# Substitutions in a minibinder against a type I restriction-modification specificity determinant

The target is a type I restriction-modification system specificity determinant from Streptococcus.

Target sequence: MASYGNQKISTGDLSPKSYIGVDNLLQNRAGKLDATYLPEMVKVNIYEEGNILIGNIRPYLKKIWFATNSGGASPDVLVVQNQVKDCLVNRYLYHILANDRFFEFDMQNAKGSKMPRGDKGAVLHYQFILPTFSDQFRIVAILDKFDELTTSISHGLPKEIELRQKQYEYFRDKLLTF

Starting binder sequence: GKEEELRFLEKAIASTEKYAVILDEIYGMLKNLFARYPSEKNTQVLKSIAELMRSVRRYLASVRRAYEEVKRQ

Co-folded model of the target and the binder:
Amino acid sequence: MASYGNQKISTGDLSPKSYIGVDNLLQNRAGKLDATYLPEMVKVNIYEEGNILIGNIRPYLKKIWFATNSGGASPDVLVVQNQVKDCLVNRYLYHILANDRFFEFDMQNAKGSKMPRGDKGAVLHYQFILPTFSDQFRIVAILDKFDELTTSISHGLPKEIELRQKQYEYFRDKLLTF
Amino acid sequence: GKEEELRFLEKAIASTEKYAVILDEIYGMLKNLFARYPSEKNTQVLKSIAELMRSVRRYLASVRRAYEEVKRQ
């Protein structure tokens, strides 16, 4: 259902806004910042709007971004591309890969050193439930509303509401597993 | 002061009202989705959200009462 693109873009065509390295992806699904430097290498992997960019170093950091523009990505950033757009909504795939279950899977398959690296092949074999196309949009709408809910408070919640919200967030994640 | 406290309570009321509206929308969308996928698990999810909705409404009422009390001072 998904693949990694193999097309390249010249680094001379990139800007701080269009280059994605692991360093400018934010932890805990917070998206990205503009890059502080451009890479020295001549070419990097191309990414497009709607692709899902995942930092492949230390998967437990949960660095993931749903691309809102095109550009180029470091080799250490996975550029996941939906190959079955008739059956799979890009935003639904984003939520699947942004879920803690995916990062747990990615960590289980990661190998190695003090800086574990995800297994690129294993990522493409991650199993998930694919509801009907229309239900994918409904699930996306719900999940995007949850994101809006978590950002809607300009003051601290009472402890009771905070505890219930955490219980609820757990059940929200189960939407992706039915 | 009073004016600072009223400003805080106004923000708390507005923020909590927005949270409640979003939560009501989520509940409705989940109810519709879970009608197509009935399970005891999904029923428990809806019950948990309804409990959160009640907690939010209780908090909103308490913040509104606090606002009116401070305003009368």
């Amino acid at each position: 259902m998904a693949s990694y693109g193999n097309q390249k873009i010249s680094t001379g065509d990139l800007s701080p806004k269009s280059y994605i390295g692991v360093d400018n992806l934010l932890q805990n699904r917070a998206g990205k910042l503009d890059a502080t430097y451009l890479p020295e290498m001549v070419k990097v992997n191309i990414y497009e709007e709607g692709n899902i960019l995942i930092g492949n170093i230390r998967p437990y950091l949960k660095k993931i971004w749903f691309a809102t523009n095109s550009g180029g990505a470091s080799p250490d950033v996975l550029v996941v591309q939906n190959q079955v757009k008739d059956c799979l909504v890009n935003r639904y795939l984003y939520h699947i890969l942004a879920n803690d279950r995916f990062f747990e899977f990615d960590m289980q398959n990661a190998k190695g050193s003090k800086m574990p690296r995800g297994d690129k092949g294993a990522v493409l074999h991650y199993q998930f439930i694919l509801p009907t196309f229309s239900d994918q949009f409904r699930i996306v709408a719900i999940l995007d509303k949850f994101d809006e809910l978590t950002t809607s408070i300009s003051h601290g919640l009472p402890k009771e509401i905070e505890l219930r919200q955490k219980q609820y967030e757990y059940f929200r994640d189960k939407l992706l597993t039915f | 002061g009073k004016e600072e406290e009223l400003r805080f309570l106004e923000k708390a009321i507005a923020s909590t009202e927005k949270y409640a509206v979003i939560l009501d929308e989520i509940y409705g969308m989940l109810k519709n989705l879970f009608a197509r996928y009935p399970s005891e698990k999904n029923t428990q999810v809806l019950k948990s959200i309804a409990e959160l909705m009640r907690s939010v409404r209780r908090y909103l009422a308490s913040v509104r009462r606090a606002y009116e009390e401070v305003k009368r001072q």

Every structure and every effect on binding described here is a computed prediction, not a measurement.

## Step 1: L52S

Leu52, on the binder's second helix, has no consistent contact with the target. What happens when a small, polar serine takes its place?

The variant ranks about the same, so the starting design remains the baseline. Ser52 hydrogen-bonds to target Gln167 and touches target Phe171, while binder Tyr19 also bonds to Gln167. These added contacts bring no clear predicted benefit.

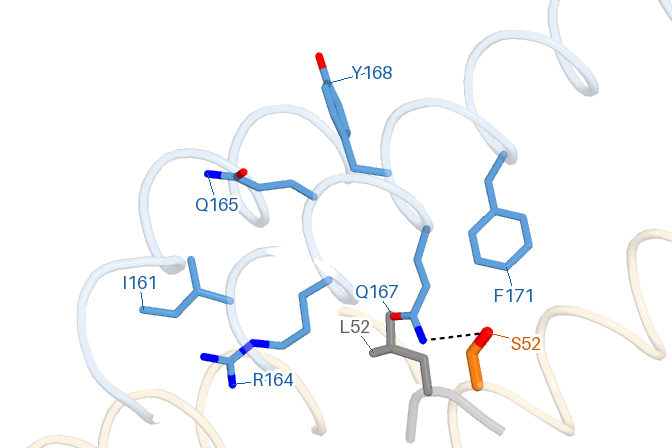
L52S, with the old side chain in gray, the new one in orange and target residues, including Gln167 and Phe171, in blue. Only one of the repeated predictions is pictured each time, with dashes for its possible hydrogen bonds; the discussion ignores those that don't recur across predictions.

## Step 2: I22H/F34V

On the binder's first helix, Ile22 lies against target Lys145, Glu148 and Leu149, and Phe34 touches target Leu175. How does the design fare with histidine and valine in their places?

It ranks far lower, and the pair is dropped. The binder cannot be placed reliably on the target, so there are no new contacts to interpret. Histidine adds polarity and valine removes bulk, and either could undermine hydrophobic packing.

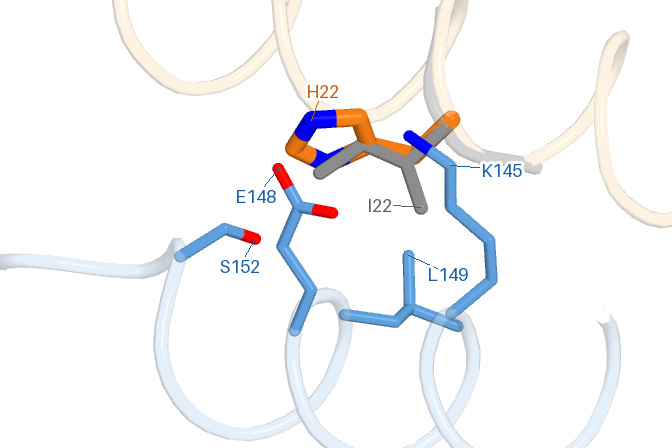
I22H, overlaid on the earlier design's pose, beside target Lys145, Glu148, Leu149 and Ser152.

## Step 3: Y19Q

Binder Tyr19, on the first helix, rests on target Leu149 and Ile153. What comes of exchanging it for glutamine?

The substitution is predicted to boost binding greatly and enters the baseline. Gln19 keeps both contacts, reaches target Ser152 and hydrogen-bonds to target Tyr168. Binder Leu23 now meets Tyr168 too, although binder Leu30 and Phe34 lose touch with target Leu175. A slimmer side chain probably lets the helix settle better than the bulky ring allows.

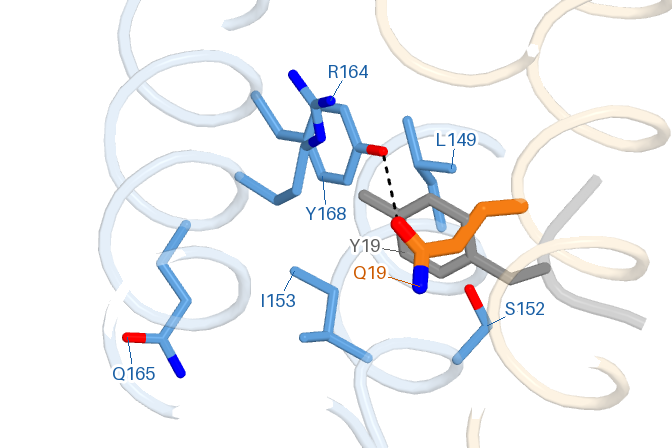
Y19Q among target Leu149, Ser152, Ile153 and Tyr168.

## Step 4: N42T/V45Y

On the binder's second helix, Asn42 only grazes target Phe178, as Val45 does target Phe171. Where does a design with threonine and tyrosine at these positions rank?

It ranks higher, and both substitutions are carried forward. Thr42 sits against Phe178. Tyr45 hydrogen-bonds to the backbone of Phe171 and lies across target Phe171, Lys174 and Leu175, while binder Phe34 regains Leu175. Fuller coverage of this largely nonpolar patch may explain the gain, but this step cannot apportion the credit.

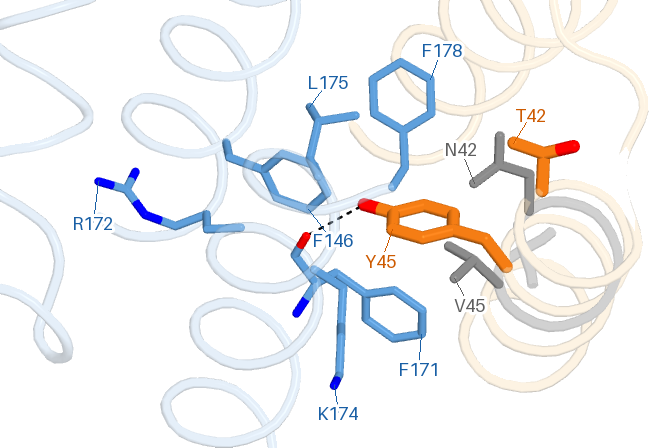
N42T/V45Y beside target Phe171, Lys174, Leu175 and Phe178.

## Step 5: Y45V

Binder Tyr45 touches target Phe171, Lys174 and Leu175 and bonds to the target backbone. What if it returns to valine while Thr42 stays?

The ranking hardly moves, and the baseline keeps tyrosine. Val45 touches Phe171 and Lys174 but lacks the hydrogen bond and the Leu175 contact. Tyrosine thus looks dispensable, which suggests that Thr42 supplies much of the previous gain.

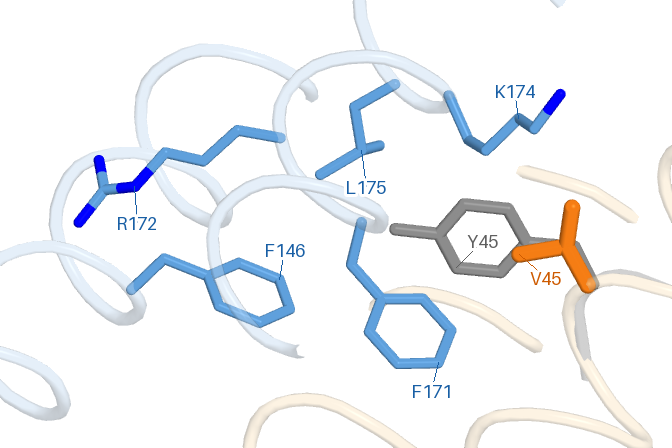
Y45V near target Phe171, Lys174 and Leu175.

## Step 6: S15F

Ser15, on the binder's first helix, hydrogen-bonds to the backbone of target Ser152, Ser154 and His155 and leans on His155. What is the effect of phenylalanine here?

Predicted binding is essentially unchanged, and serine stays. Phe15 retains the His155 contact without the hydrogen bonds. Those bonds may be worth little overall, since water can also satisfy an exposed backbone.

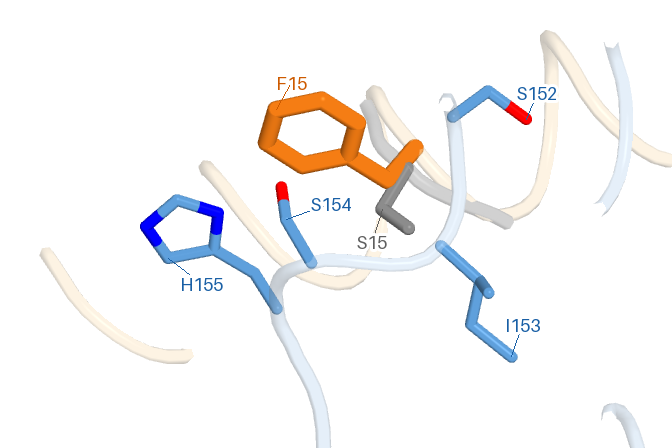
S15F next to target Ser152, Ile153, Ser154 and His155.

## Step 7: S15L

Binder Ser15 again starts with its bonds to the target backbone around His155. How does leucine, nonpolar but not aromatic, compare?

It ranks about level with the baseline and is not adopted. Leu15 touches His155, as binder Phe8 now does, while binder Lys18 and Gln19 lose target Ser152. With three quite different side chains faring alike, position 15 appears permissive.

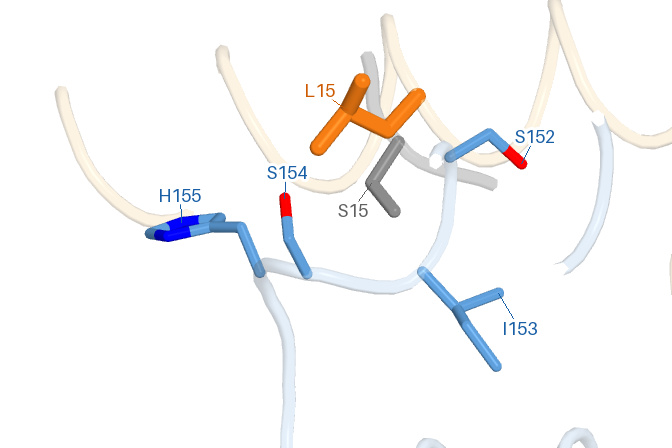
L15 replacing serine in S15L, with target residues Ser152 through His155.

## Step 8: Y37F

Tyr37, in the binder's loop, touches target Asp135 and Phe178 and hydrogen-bonds to Asp135. Does it matter if phenylalanine replaces it, removing the hydroxyl?

The two designs rank alike, so tyrosine remains. Phe37 loses the hydrogen bond but touches both target residues, implying that the hydroxyl contributes little.

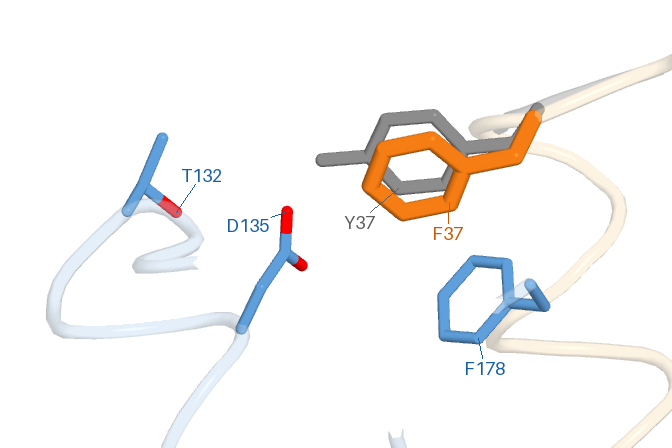
Y37F with target Thr132, Asp135 and Phe178.

## Step 9: I26N/L33Y

Along the binder's first helix, Ile26 contacts target Lys145, Phe146 and Leu149, and Leu33 contacts target Arg138, Ile142 and Phe178. What follows when they become asparagine and tyrosine?

The pair is predicted to diminish binding sharply and is discarded. No dependable arrangement of the complex emerges. Asparagine may bury an unsatisfied amide against nonpolar residues, and tyrosine may crowd the space that leucine fills, but their effects cannot be separated.

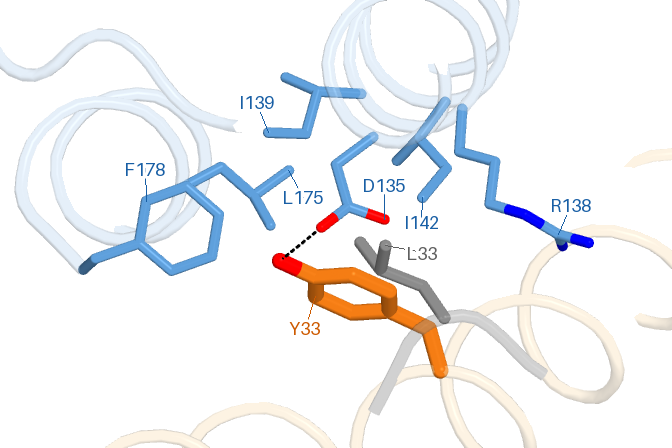
L33Y amid target Arg138, Ile139, Ile142 and Phe178.

## Step 10: K11A/I26F

Binder Lys11, early in the first helix, touches target His155, while binder Ile26 meets target Lys145, Phe146 and Leu149. What does shrinking the former to alanine and enlarging the latter to phenylalanine do?

This design ranks far lower, leaving the baseline as it is. Ala11 still touches His155. Phe26 contacts target Ile142 and Phe146 but not Lys145 or Leu149, and binder Leu33 shifts off target Arg138 and Phe178. A ring that fits poorly in the middle of the interface is a plausible cause, though K11A could contribute.

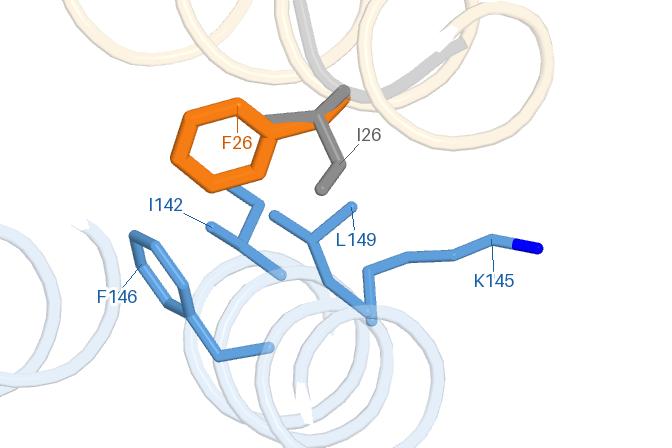
I26F facing target Ile142, Lys145, Phe146 and Leu149.

## Step 11: V56D

Val56, on the binder's second helix, lies against target Arg164. How does a negatively charged aspartate fare there?

There is no clear change in rank, and valine is retained. Asp56 forms a salt bridge with Arg164, but binder Ser55 loses its hydrogen bonds to that arginine. One polar interaction may simply replace another.

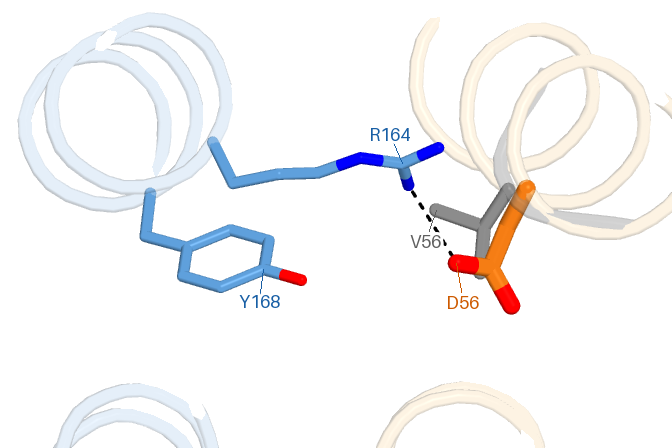
V56D beside target Arg164 and Tyr168.

## Step 12: Q19V/I22L

Binder Gln19 touches target Leu149, Ser152 and Ile153 and bonds to target Tyr168; binder Ile22 touches target Lys145, Glu148 and Leu149. What results from valine at 19 and leucine at 22?

Predicted binding holds roughly steady, and neither substitution is kept. Val19 retains Leu149 and Ser152, and Leu22 retains Glu148 and Leu149. The bond to Tyr168 disappears without evident cost, so the benefit of Y19Q may owe more to removing the ring than to adding an amide.

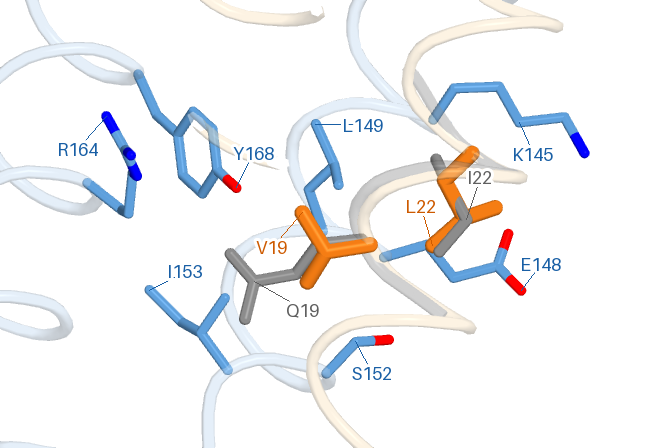
Q19V/I22L with target Glu148, Leu149, Ser152 and Tyr168.

## Step 13: I49F

Ile49, on the binder's second helix, contacts target Phe171. What difference does phenylalanine make?

Very little: the rank is similar, and isoleucine stays. Phe49 reaches target Phe146 as well as Phe171. There seems to be room for a ring, but the contacts do not explain why the extra packing earns nothing.

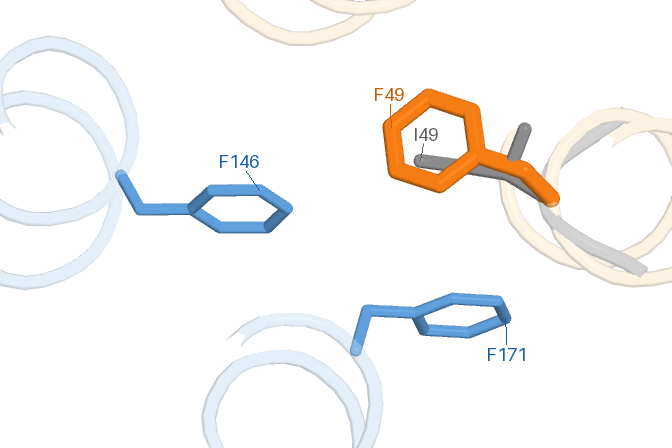
I49F near target Phe146 and Phe171.

## Step 14: R36D

Arg36, at the end of the binder's first helix, forms a salt bridge with target Asp135 and sits close to target Arg138. What happens when aspartate reverses its charge?

The reversal is predicted to boost binding, and this variant becomes the baseline. Asp36 pairs with Arg138, and binder Asn32 gains hydrogen bonds to the same arginine. The likely advantage is that one salt bridge replaces another while the repulsion between arginines disappears.

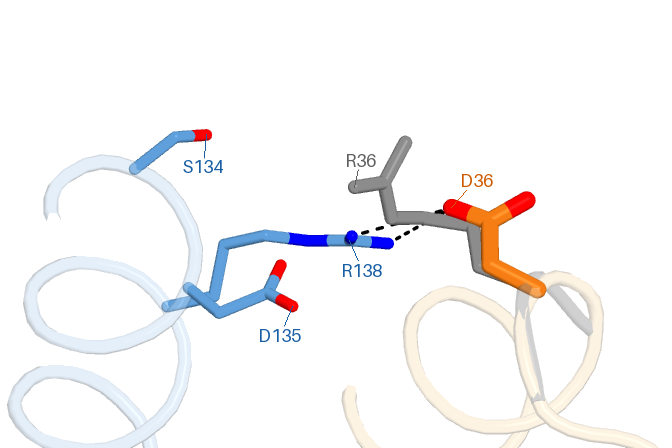
R36D alongside target Ser134, Asp135 and Arg138.

## Step 15: L23P/Y37M

Binder Leu23, within the first helix, touches target Leu149 and Tyr168, and binder Tyr37 engages target Asp135 and Phe178. How do proline and methionine perform in their places?

The variant ranks lower and is set aside. Pro23 keeps only Leu149, and Met37 merely brushes Asp135, although binder Gln19 gains hydrogen bonds. Proline may strain the helix, and losing the ring at 37 may uncover Phe178; either could account for the decline.

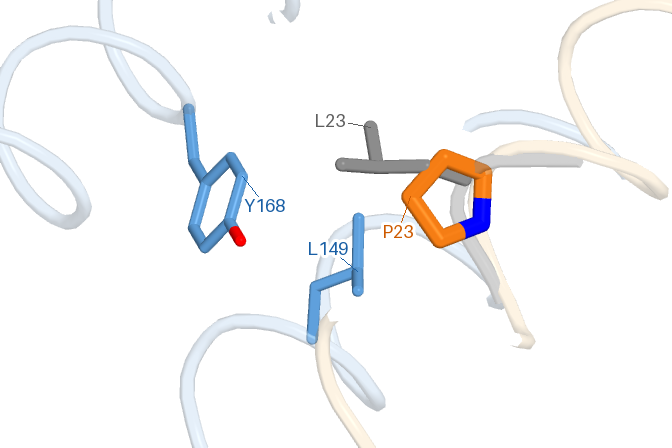
L23P opposite target Leu149 and Tyr168.

## Step 16: Y45F

Binder Tyr45 spans target Phe171, Lys174 and Leu175 and hydrogen-bonds to the Phe171 backbone. Where does phenylalanine leave the design?

It ranks about where it did, and the baseline is unchanged. Phe45 preserves the packing without the hydrogen bond. As the valine variant also suggests, that bond seems unnecessary.

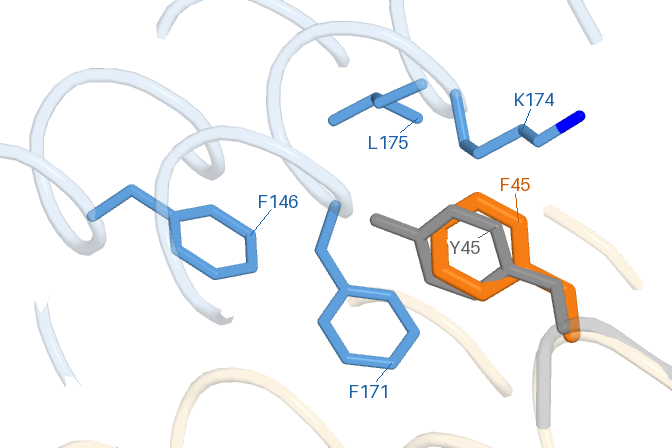
Y45F with target Phe146, Phe171, Lys174 and Leu175.

## Step 17: F8G/S55V

Phe8, on the binder's first helix, rests on target loop residues Gly156 and Leu157, and Ser55, on its second, hydrogen-bonds to target Arg164. What is the effect of glycine at 8 and valine at 55?

Predicted binding stays much the same, and the pair is not taken up. Gly8 makes no lasting contact, and Val55 only skims Arg164. The lost interactions probably carry little of the interface.

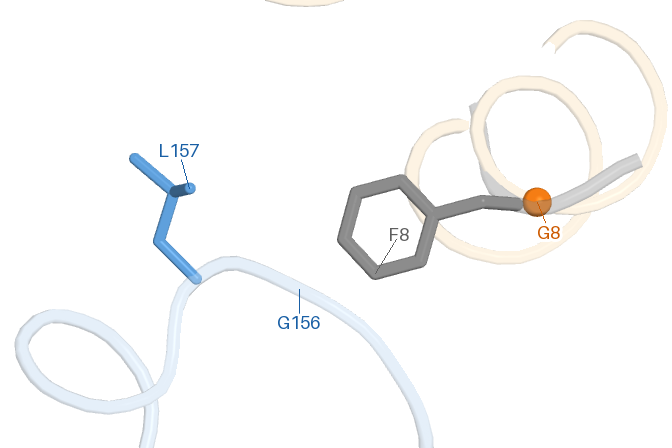
F8G beside target Gly156 and Leu157.

## The resulting design and what the target favors

The best design carries Y19Q/R36D/N42T/V45Y and ranks far higher than the start.

Final binder sequence: GKEEELRFLEKAIASTEKQAVILDEIYGMLKNLFADYPSEKTTQYLKSIAELMRSVRRYLASVRRAYEEVKRQ

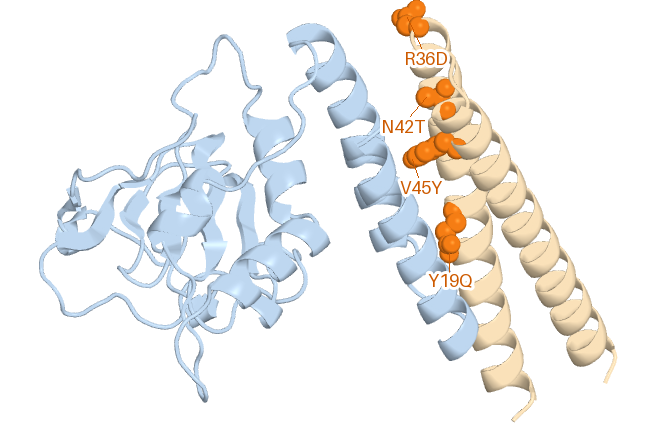
The whole final complex, with the target in pale blue, the binder in pale orange and the side chains that differ from the start as orange spheres.

The predictions favor a first helix that lays aliphatic side chains, at binder positions 22, 23, 26 and 33, along target Ile142, Phe146 and Leu149. Every lower-ranking variant alters one of these positions, though always alongside another substitution. With that caveat, they argue against polar residues at 22 and 26, large rings at 26 and 33, and proline at 23.

Around this core, the predictions favor a binder residue smaller than tyrosine at 19, aspartate at 36 facing target Arg138, and probably threonine at 42 against target Phe178. Either tyrosine or phenylalanine serves at binder position 37, and position 45 accepts those rings or valine. Binder positions 8, 15, 49, 52, 55 and 56 tolerate the substitutions tried, and an extra hydrogen bond or salt bridge near target Gln167 or Arg164 offers no clear predicted gain.